Side-chain swaps in an antibody Fv designed against ClpS

The target was the ATP-dependent Clp protease adapter protein ClpS from Paraburkholderia phymatum.

Target sequence: MAIIPDKQDNTVLERQEQKLKPPAMFKVVLLNDDFTPMEFVVMIVQEYFNKDRETATQIMLKVHREGRGVCGVYTRDIASTKVEQVVTHARQAGHPLQCVMEEA

Starting Fv, numbered sequentially along each chain: VH: EVQLVQSGAEVKKPGESLKISCKGSGYNFIYLWIGWVRQMPGKGLEWMGLISLLDSSTEYSPSFQGQVTISADKSITTAYLQWSSLKASDTAMYYCARVNSKYGFGLLSWGQGTLVTVSS VL: DIVMTQTPLSSPVTLGQPASISCRSSQSLVDYGILNMLSWLQQRPGQPPRLLIYEASNRASGVPDRFSGSGAGTDFTLKISRVEAEDVGVYYCMQVLQLPLTFGGGTKVEIK

In silico complex, binder last:
């Protein structure tokens, strides 16, 4: 739309805004540490990222061996909720497990 | 990096009580699990048990259950090993070591050791 | 309890020559299908033990590359490719699969 000071057509602006606001997607990532048990990481991935045990184990092994593992990709609000849930559960269980989100 | 500093050497008589300490410092010390290892003079390593500094959850090796008490004070990041009545056979070097929760990737950091000598 | 059997008891070695230490467990140390939960410790005279090798074959930070670990399941080997004077001490294997943690009996490496 042209940059004009007059009040623009709301219908055109609404269509442009809808086209210009694709949902940003975010990876939710677990980070390795020297304290959190491997079995706890498997449980976290199963519970919060809806993975079966085989898949959760592979994600845990990636975190363990490579330092980080992607658990899923979500919209910003869902990713943020996942991060908060994981960190809260880990701290209540006495583990320093780190969980972050990053734009995909 | 986690560092473990143990209390100094002890010379005791049979029947006396003793409490030795292992103080952790460094990164994430409130999430530490501390294990205790005995080494009798000229002998190998023996696992005694471990404790969580967060909630004082303990697990003892069957060989040491009821023989010692493992405890912690998380406010000063310290684990303890204690005897109510020492025997001459308790003469040994005692090490603390950091473990990953209950099942570590080895004992990643070791204290310097506390020599306990029990003799009449 | 998992029994750890370590051989030899003593390994006198000429400086610059290799040493090899064997460790056998009474049951498989495999976890999660691929991890071998076996560590090697070095204890130099008058010092606390230190971690050399974890997960059977990974060198801990600061460990020289003349130390290598190998094996899987129930049979494990620590090798020192060229023994140096500072390598004198006792070496222990240790299973870290389950509590209680258990150690091999130790192998004394010494210069002859």
């Amino acid at each position: 739309m042209a940059i004009i000071p007059d009040k623009q057509d709301n219908t055109v602006l609404e269509r442009q805004e809808q086209k210009l606001k694709p949902p940003a997607m975010f990876k939710v990532v677990l980070l390795n540490d020297d304290f959190t048990p491997m079995e706890f990481v498997v449980m976290i991935v199963q519970e919060y990222f809806n993975k079966d045990r085989e898949t959760a184990t592979q994600i845990m092994l990636k975190v363990h061996r490579e330092g980080r593992g992607v658990c899923g990709v979500y919209t910003r609000d869902i990713a943020s909720t996942k991060v908060e849930q994981v960190v809260t559960h880990a701290r209540q269980a006495g583990h320093p497990l780190q969980c972050v989100m990053e734009e995909a | 990096e986690v560092q473990l500093v143990q209390s100094g050497a002890e010379v005791k008589k049979p029947g006396e009580s003793l409490k030795i300490s292992c103080k952790g410092s460094g990164y994430n010390f409130i999430y530490l699990w501390i294990g205790w290892v005995r080494q009798m003079p000229g002998k190998g390593l023996e696992w005694m048990g471990l404790i969580s500094l967060l909630d004082s959850s303990t697990e003892y090796s069957p060989s040491f259950q009821g023989q010692v008490t493992i405890s912690a004070d998380k406010s000063i990041t310290t684990a303890y090993l204690q005897w109510s009545s020492l025997k001459a056979s308790d003469t040994a070097m005692y090490y603390c070591a950091r473990v990953n929760s209950k099942y570590g990737f080895g004992l990643l950091s070791w204290g310097q050791g506390t020599l306990v000598t029990v003799s009449s | 309890d998992i029994v750890m059997t370590q051989t030899p008891l003593s390994s006198p070695v000429t400086l610059g020559q290799p040493a090899s230490i064997s460790c056998r467990s009474s049951q498989s140390l495999v976890d999660y299908g691929i991890l071998n939960m076996l560590s090697w410790l070095q204890q130099r005279p008058g010092q606390p033990p230190r971690l050399l090798i974890y997960e059977a074959s990974n060198r801990a930070s600061g460990v020289p590359d003349r130390f290598s670990g190998s094996g899987a399941g129930t049979d494990f080997t620590l090798k020192i490719s060229r023994v140096e004077a500072e390598d004198v001490g006792v070496y222990y294997c240790m299973q870290v699969l389950q509590l209680p943690l258990t150690f091999g009996g130790g192998t004394k490496v010494e210069i002859k």

All structures and binding changes described here were computational predictions, with nothing measured at the bench.

The first candidate combined VH Asn100→Ala, VL Tyr32→Phe and VL Ile34→Val, and was predicted to be neutral against the parent, the best design so far. In CDR-L1, Phe32 still rested on ClpS Met38, Thr57 and Met60 but lacked the hydroxyl for hydrogen bonding to ClpS Glu39. The shorter VL Val34 kept ClpS Leu61 and lost Arg65. VH position 100 stayed marginal, while VH Arg98 gained a salt bridge to ClpS Asp34. Gains and losses may have cancelled, and the starting design remained the parent.

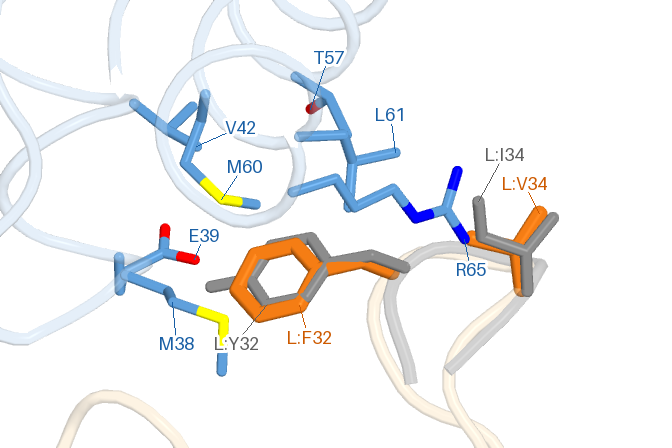
VL Tyr32→Phe and Ile34→Val, with old side chains in gray, new ones in orange, and ClpS Met38, Glu39, Thr57, Met60, Leu61 and Arg65 in blue. Dashes in these pictures mark polar contacts in a single prediction; the description keeps to bonds found in a majority of the models.

VL Glu55→Gln, in CDR-L2, gave a large predicted loss and was dropped. The glutamate had lain against ClpS His64 and hydrogen bonded to it, but with glutamine the Fv could not be placed with confidence. The two side chains are nearly the same size, which suggests that the carboxylate mattered, perhaps as a better acceptor for the histidine ring.

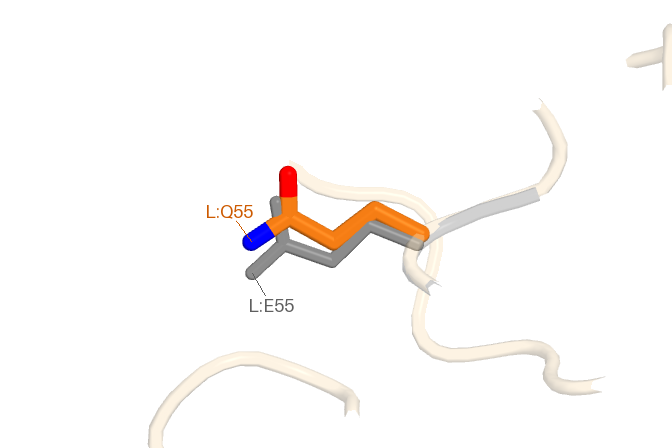
VL Glu55→Gln, with the parent overlaid on the new pose and no ClpS residue near enough to draw.

Pairing VH Asn28→Trp with VH Tyr31→Leu in CDR-H1 was predicted to be neutral. The tryptophan kept the asparagine's contact with ClpS Phe35 and also reached Pro96. The leucine held ClpS Gly94 and Pro96 but gave up His95. A larger side chain at one site may have offset a smaller one at the other, and neither was kept.

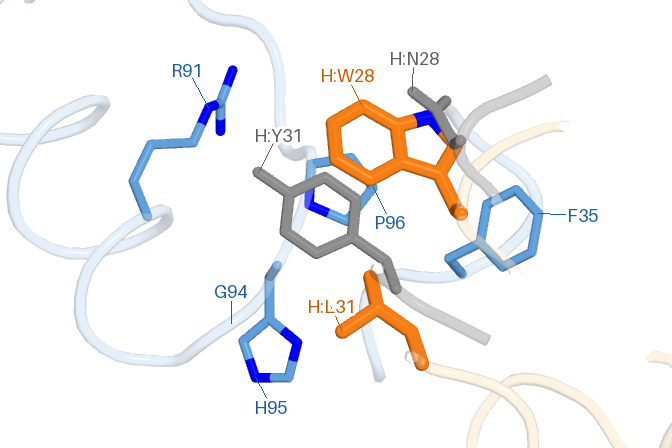
VH Asn28→Trp and Tyr31→Leu beside ClpS Phe35, Arg91, Gly94, His95 and Pro96.

VL Glu55→Thr was predicted to be strongly deleterious, so the parent stood. Where glutamate had bonded to ClpS His64, threonine left no reliable pose to inspect. Threonine can hydrogen bond, but it is short and uncharged, so it probably could not replace the carboxylate.

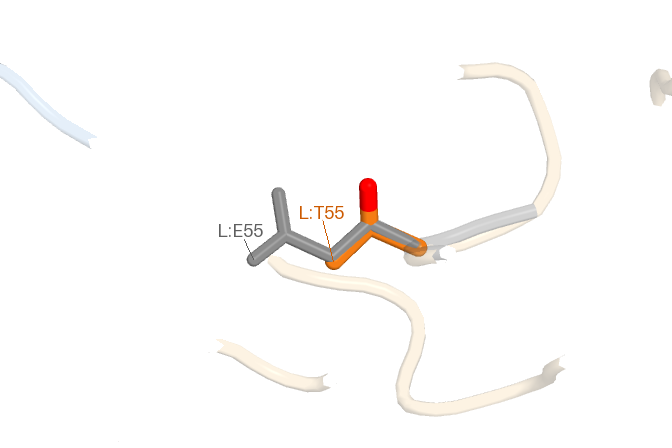
VL Glu55→Thr, with the parent superimposed on the new pose and no ClpS residue within drawing range.

With VH Asn28→Val, predicted binding was essentially unchanged. Valine only grazed ClpS Phe35, which the asparagine had rested against, while VH Lys102 picked up contact with ClpS Asp33. Close packing from VH position 28 thus seemed dispensable in this background. The swap was not carried forward.

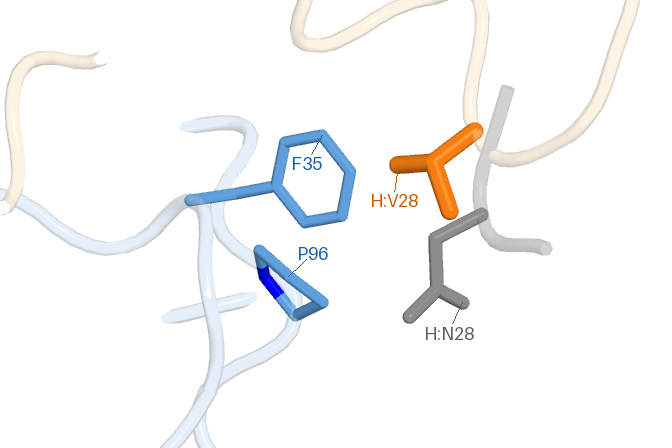
VH Asn28→Val near ClpS Phe35 and Pro96.

The next candidate carried VH Asn100→Gln and VL Ile34→Leu, and came out neutral in the prediction. In CDR-H3, the asparagine had only brushed ClpS Asp34 and Phe35, whereas the longer glutamine lay against Phe35 and Thr36 and bonded to the Thr36 backbone. VL Leu34 kept ClpS Arg65 but lost Leu61. That trade left the parent in place.

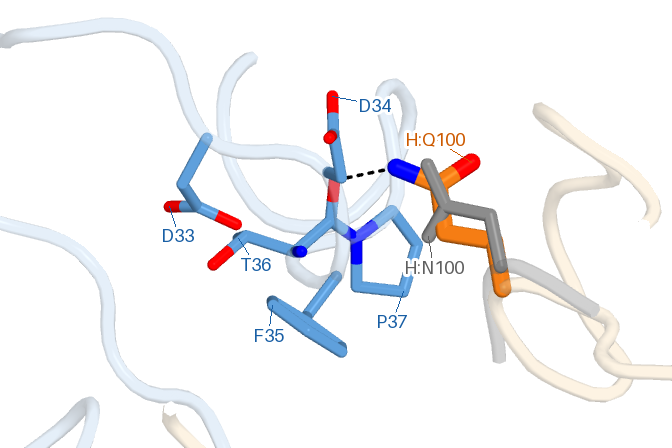
VH Asn100→Gln alongside the ClpS loop from Asp33 to Pro37.

VH Asn100→Ala alone was predicted to be neutral and was set aside. Alanine sat closer to the target loop than asparagine had, touching ClpS Asp34 and making main-chain hydrogen bonds with Asp34 and Phe35. VH Tyr31 meanwhile exchanged ClpS Gly94 for Arg91. The contacts did not explain why the added bonds brought no gain.

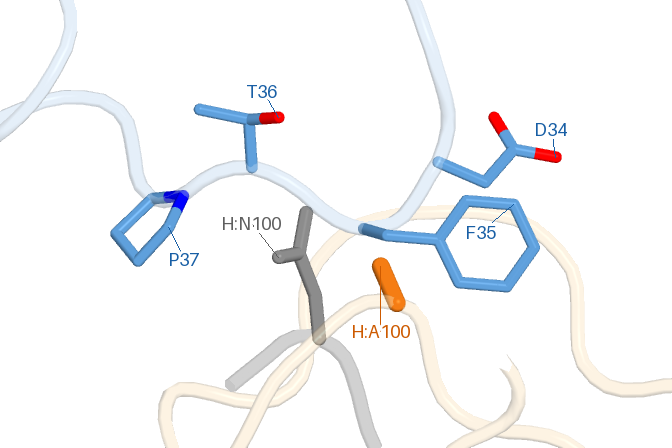
VH Asn100→Ala with ClpS Asp34, Phe35, Thr36 and Pro37.

VL Tyr32→Phe alone gave a predicted gain and became the parent. The ring stayed on ClpS Met38, Thr57 and Met60, and now packed against Glu39 instead of hydrogen bonding to it. This methionine-rich helical patch plausibly suited a nonpolar ring, and in this background the hydroxyl's bonds may not have repaid the cost of removing it from water. The same swap had been in the neutral first candidate, where its companions apparently masked the benefit.

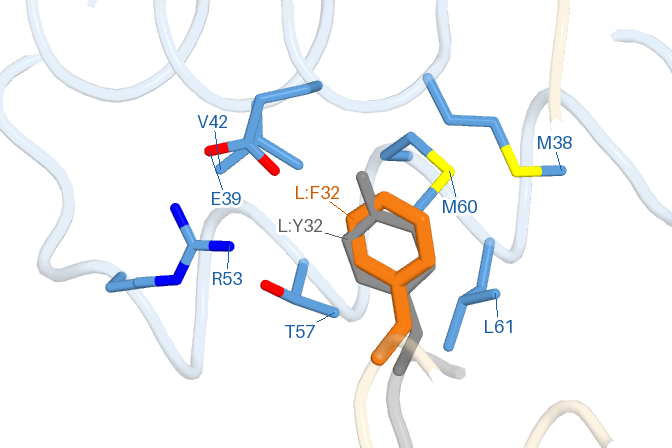
VL Tyr32→Phe among ClpS Met38, Glu39, Val42, Thr57, Met60 and Leu61.

On this parent, VH Leu32→Phe in CDR-H1 was predicted to be deleterious. The new ring packed against ClpS Phe35, which leucine had hardly reached. However, VH Tyr27 lost its own contact with that residue, and VH Arg98 lost its bond to the ClpS Asp34 backbone. The added contact may have come at its neighbours' expense, and leucine stayed.

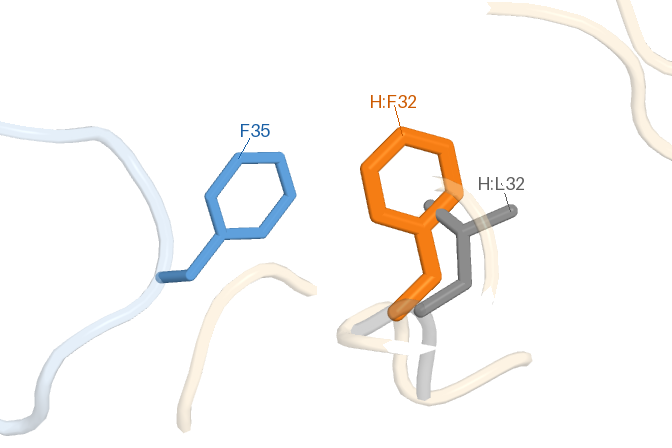
VH Leu32→Phe next to ClpS Phe35.

VL Phe32→His produced a predicted loss and was not kept. Histidine covered the same ClpS residues, Met38, Glu39, Thr57 and Met60, and added a hydrogen bond to Glu39. A smaller, more polar ring was probably a poorer match for the methionines, though VH Tyr27 also slipped off ClpS Phe35.

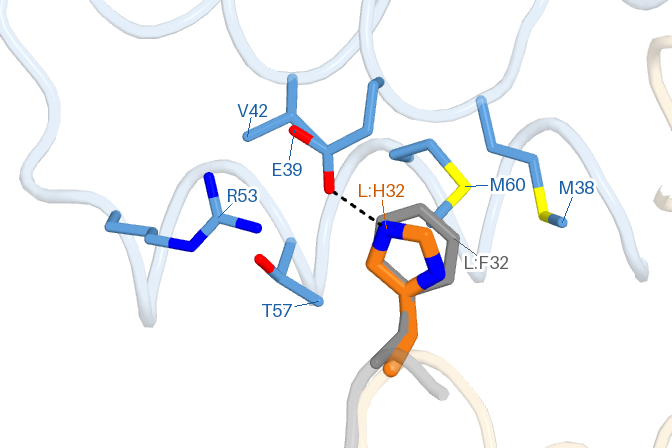
VL Phe32→His among ClpS Met38, Glu39, Val42, Thr57 and Met60.

Combining VH Asn100→Tyr, VH Lys102→Tyr and VL Phe32→Tyr brought a large predicted loss. In the parent, VH Lys102 had hydrogen bonded to ClpS Asn32, His64 and the Met38 backbone, and had lain along Asp34, Met38 and His64. Its replacement merely skimmed ClpS Pro37. VH Tyr100 bonded to the ClpS Asp33 backbone, and VL Tyr32 regained its bonds to ClpS Glu39. Losing the lysine's contacts was a plausible contributor, but the three effects could not be separated. All were discarded.

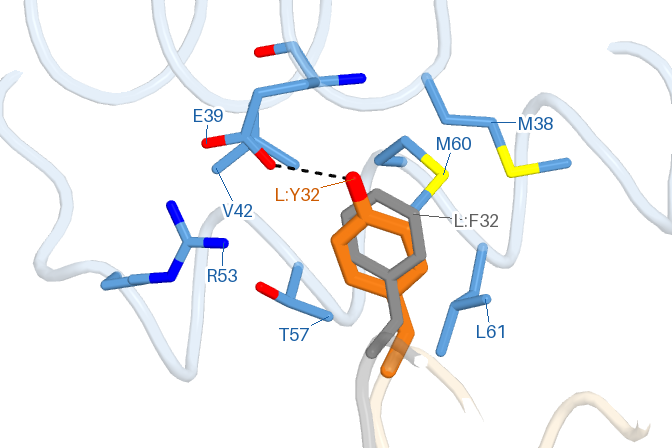
VL Phe32→Tyr with ClpS Met38, Glu39, Thr57, Met60 and Leu61.

VH Lys102→Phe by itself was predicted to be deleterious, and the lysine stayed. Phenylalanine found no stable contact with the target, and neighbouring VH Tyr103 lost ClpS His64. A rigid, uncharged ring seemed unable to replace a flexible cation near ClpS Asn32, Asp34 and His64, consistent with the tyrosine tried there.

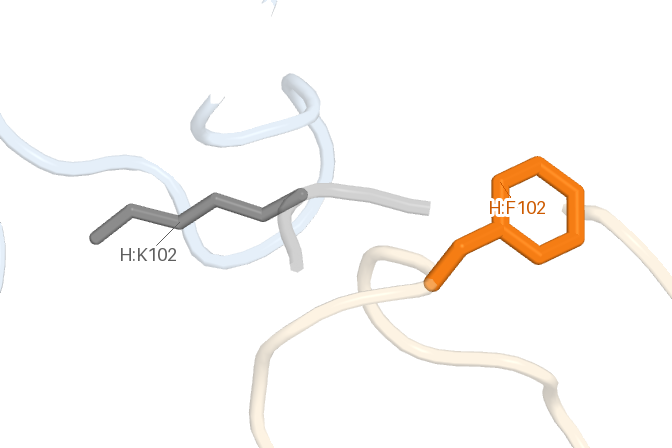
VH Lys102→Phe, with the parent overlaid on the new pose and no ClpS residue close enough to show.

For VH Tyr31→Trp with VH Tyr103→Gln, the prediction was a loss. Tryptophan kept the tyrosine's contacts with ClpS Phe35, His95 and Pro96, and bonded to the Gly94 backbone instead of packing there. Glutamine held ClpS Met38 but lost His64, and VH Lys102 also stopped packing against that histidine. Thinner coverage of ClpS His64 may have been the cost, although neither swap was tested alone. The parent was retained.

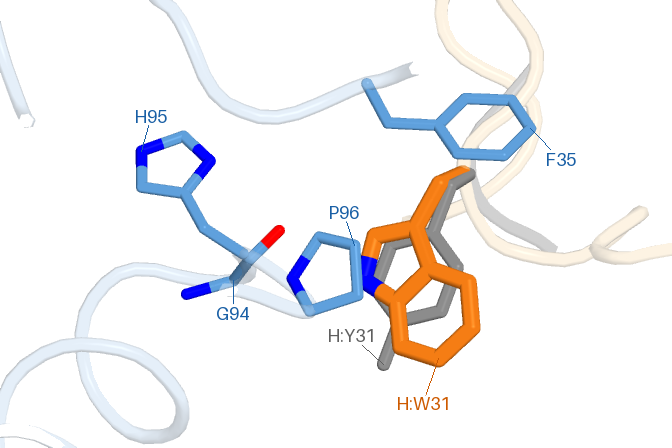
VH Tyr31→Trp beside ClpS Phe35, Gly94, His95 and Pro96.

Three adjacent CDR-H3 swaps, VH Ser101→Gly, Lys102→Arg and Tyr103→Phe, were together predicted to be deleterious and went no further. Glycine lost the serine's bond to the ClpS Phe35 backbone. Arginine gave up the lysine's network for glancing contact with ClpS Pro37 and Glu39, and phenylalanine left the tyrosine's place on ClpS Met38 and His64. The whole stretch appeared to loosen, possibly helped by glycine's flexibility.

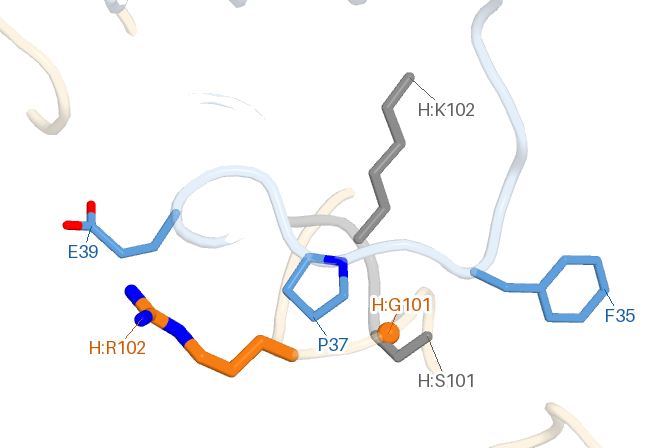
VH Ser101→Gly and Lys102→Arg near ClpS Phe35, Pro37 and Glu39, with the parent overlaid on the new pose.

VH Leu32→Val led to a predicted loss, leaving the parent unchanged. Valine settled against ClpS Phe35, which leucine had only grazed, but VH Tyr27 came off that ring and VH Arg98 lost its bond to the ClpS Asp34 backbone. Phenylalanine had cost the same contacts. Since both a larger and a smaller residue did so, leucine may have served mainly to position its neighbours.

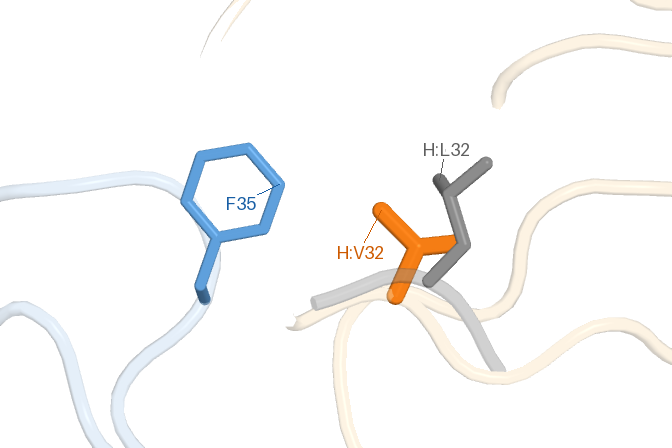
VH Leu32→Val beside ClpS Phe35.

The candidate with VH Ile30→Glu, VH Leu54→Trp and VH Lys102→Arg was predicted to be beneficial, and all three swaps entered the parent. VH position 30 had no lasting target contact before or after. In CDR-H2, tryptophan sat on ClpS Gly94 as leucine had, while in CDR-H3 arginine traded the lysine's network for packing on ClpS Pro37 and Glu39. VH Asn28 also reached ClpS Pro96. A broad ring may cover the exposed backbone at a glycine well, and arginine kept a positive charge near acidic residues. Still, no single swap could take the credit, especially as arginine had also appeared in an earlier predicted loss.

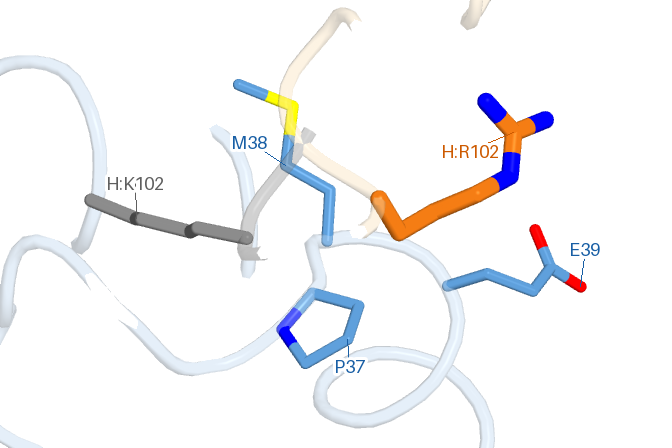
VH Lys102→Arg near ClpS Pro37, Met38 and Glu39, with the parent superimposed on the new pose.

VH Ser101→His together with VL Phe32→Tyr yielded a predicted gain, and both were carried forward. Serine had bonded to the ClpS Phe35 backbone and touched Pro37, whereas histidine lay along Phe35, Thr36 and Pro37 and made a main-chain hydrogen bond with Asp34. VL Tyr32 kept ClpS Met38, Thr57 and Met60, lost a contact with Val42, and again hydrogen bonded to the side chain and backbone of Glu39. Fuller coverage of the target loop was a plausible source of the gain, given that phenylalanine had earlier outranked tyrosine, but the swaps were not separated in this background.

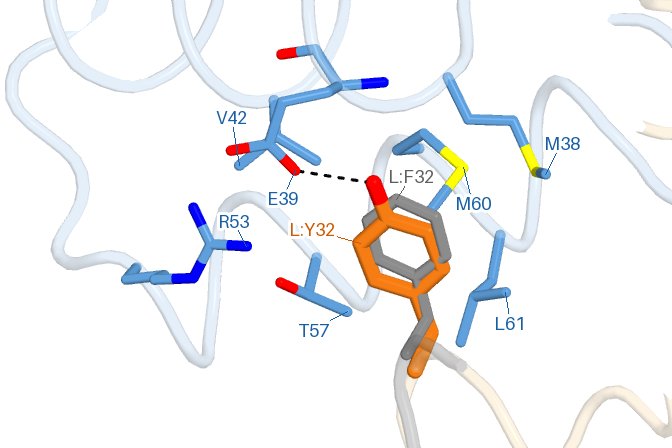
VL Phe32→Tyr among ClpS Met38, Glu39, Val42, Thr57, Met60 and Leu61.

Tried on this parent, VL Glu55→Thr gave a large predicted loss and was rejected. Glutamate had still been resting on ClpS His64 and bonding to it, and with threonine the model again found no dependable placement for the Fv. The swaps accumulated in VH apparently could not make up for that contact.

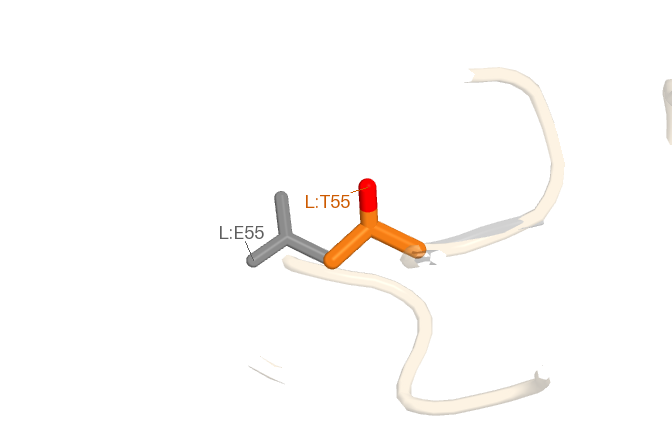
VL Glu55→Thr, with the parent overlaid on the new pose and no ClpS residue close enough to draw.

The best design overall was the candidate that added VH Ser101→His and VL Phe32→Tyr. It showed a large predicted gain over the start, with a confidently modelled interface. Its net swaps were VH Ile30→Glu, Leu54→Trp, Ser101→His and Lys102→Arg, as VL had returned to its starting sequence.

Best Fv: VH: EVQLVQSGAEVKKPGESLKISCKGSGYNFEYLWIGWVRQMPGKGLEWMGLISLWDSSTEYSPSFQGQVTISADKSITTAYLQWSSLKASDTAMYYCARVNHRYGFGLLSWGQGTLVTVSS VL: DIVMTQTPLSSPVTLGQPASISCRSSQSLVDYGILNMLSWLQQRPGQPPRLLIYEASNRASGVPDRFSGSGAGTDFTLKISRVEAEDVGVYYCMQVLQLPLTFGGGTKVEIK

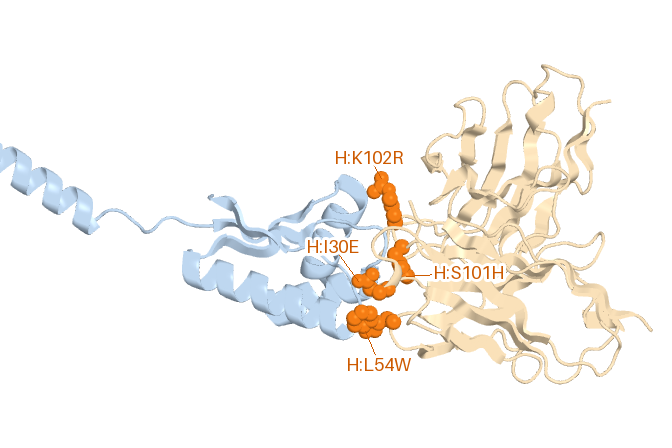
The whole final complex, with ClpS in pale blue, the Fv in pale orange, and the side chains that differ from the start as orange spheres.

Against this target, the predictions most clearly favored a glutamate at VL position 55, facing ClpS His64, with the nonpolar VL Ile34 and Leu35 alongside on ClpS Leu61 and its neighbours. At VL position 32 they favored phenylalanine or tyrosine over the patch formed by ClpS Met38, Thr57 and Met60. Each appeared in an improved candidate, although only phenylalanine gave a predicted gain on its own.

In VH, the favored arrangement surrounded ClpS Phe35 with Tyr27, Asn28, Tyr31, Leu32, Arg98 and His101, while VH Tyr31 and Trp54 covered the target loop at Gly94. A long, positively charged side chain was preferred at VH position 102, near ClpS Asp34 and Glu39. VH Glu30, Trp54, His101 and Arg102 were supported only in combination, and VH positions 28 and 100 tolerated several swaps without gain. The predictions argued against removing the VL Glu55 carboxylate, placing histidine at VL position 32, making VH Leu32 larger or smaller, or putting an aromatic ring at VH position 102. They also suggested caution with VH Tyr103, since both combinations that replaced it were predicted to be deleterious.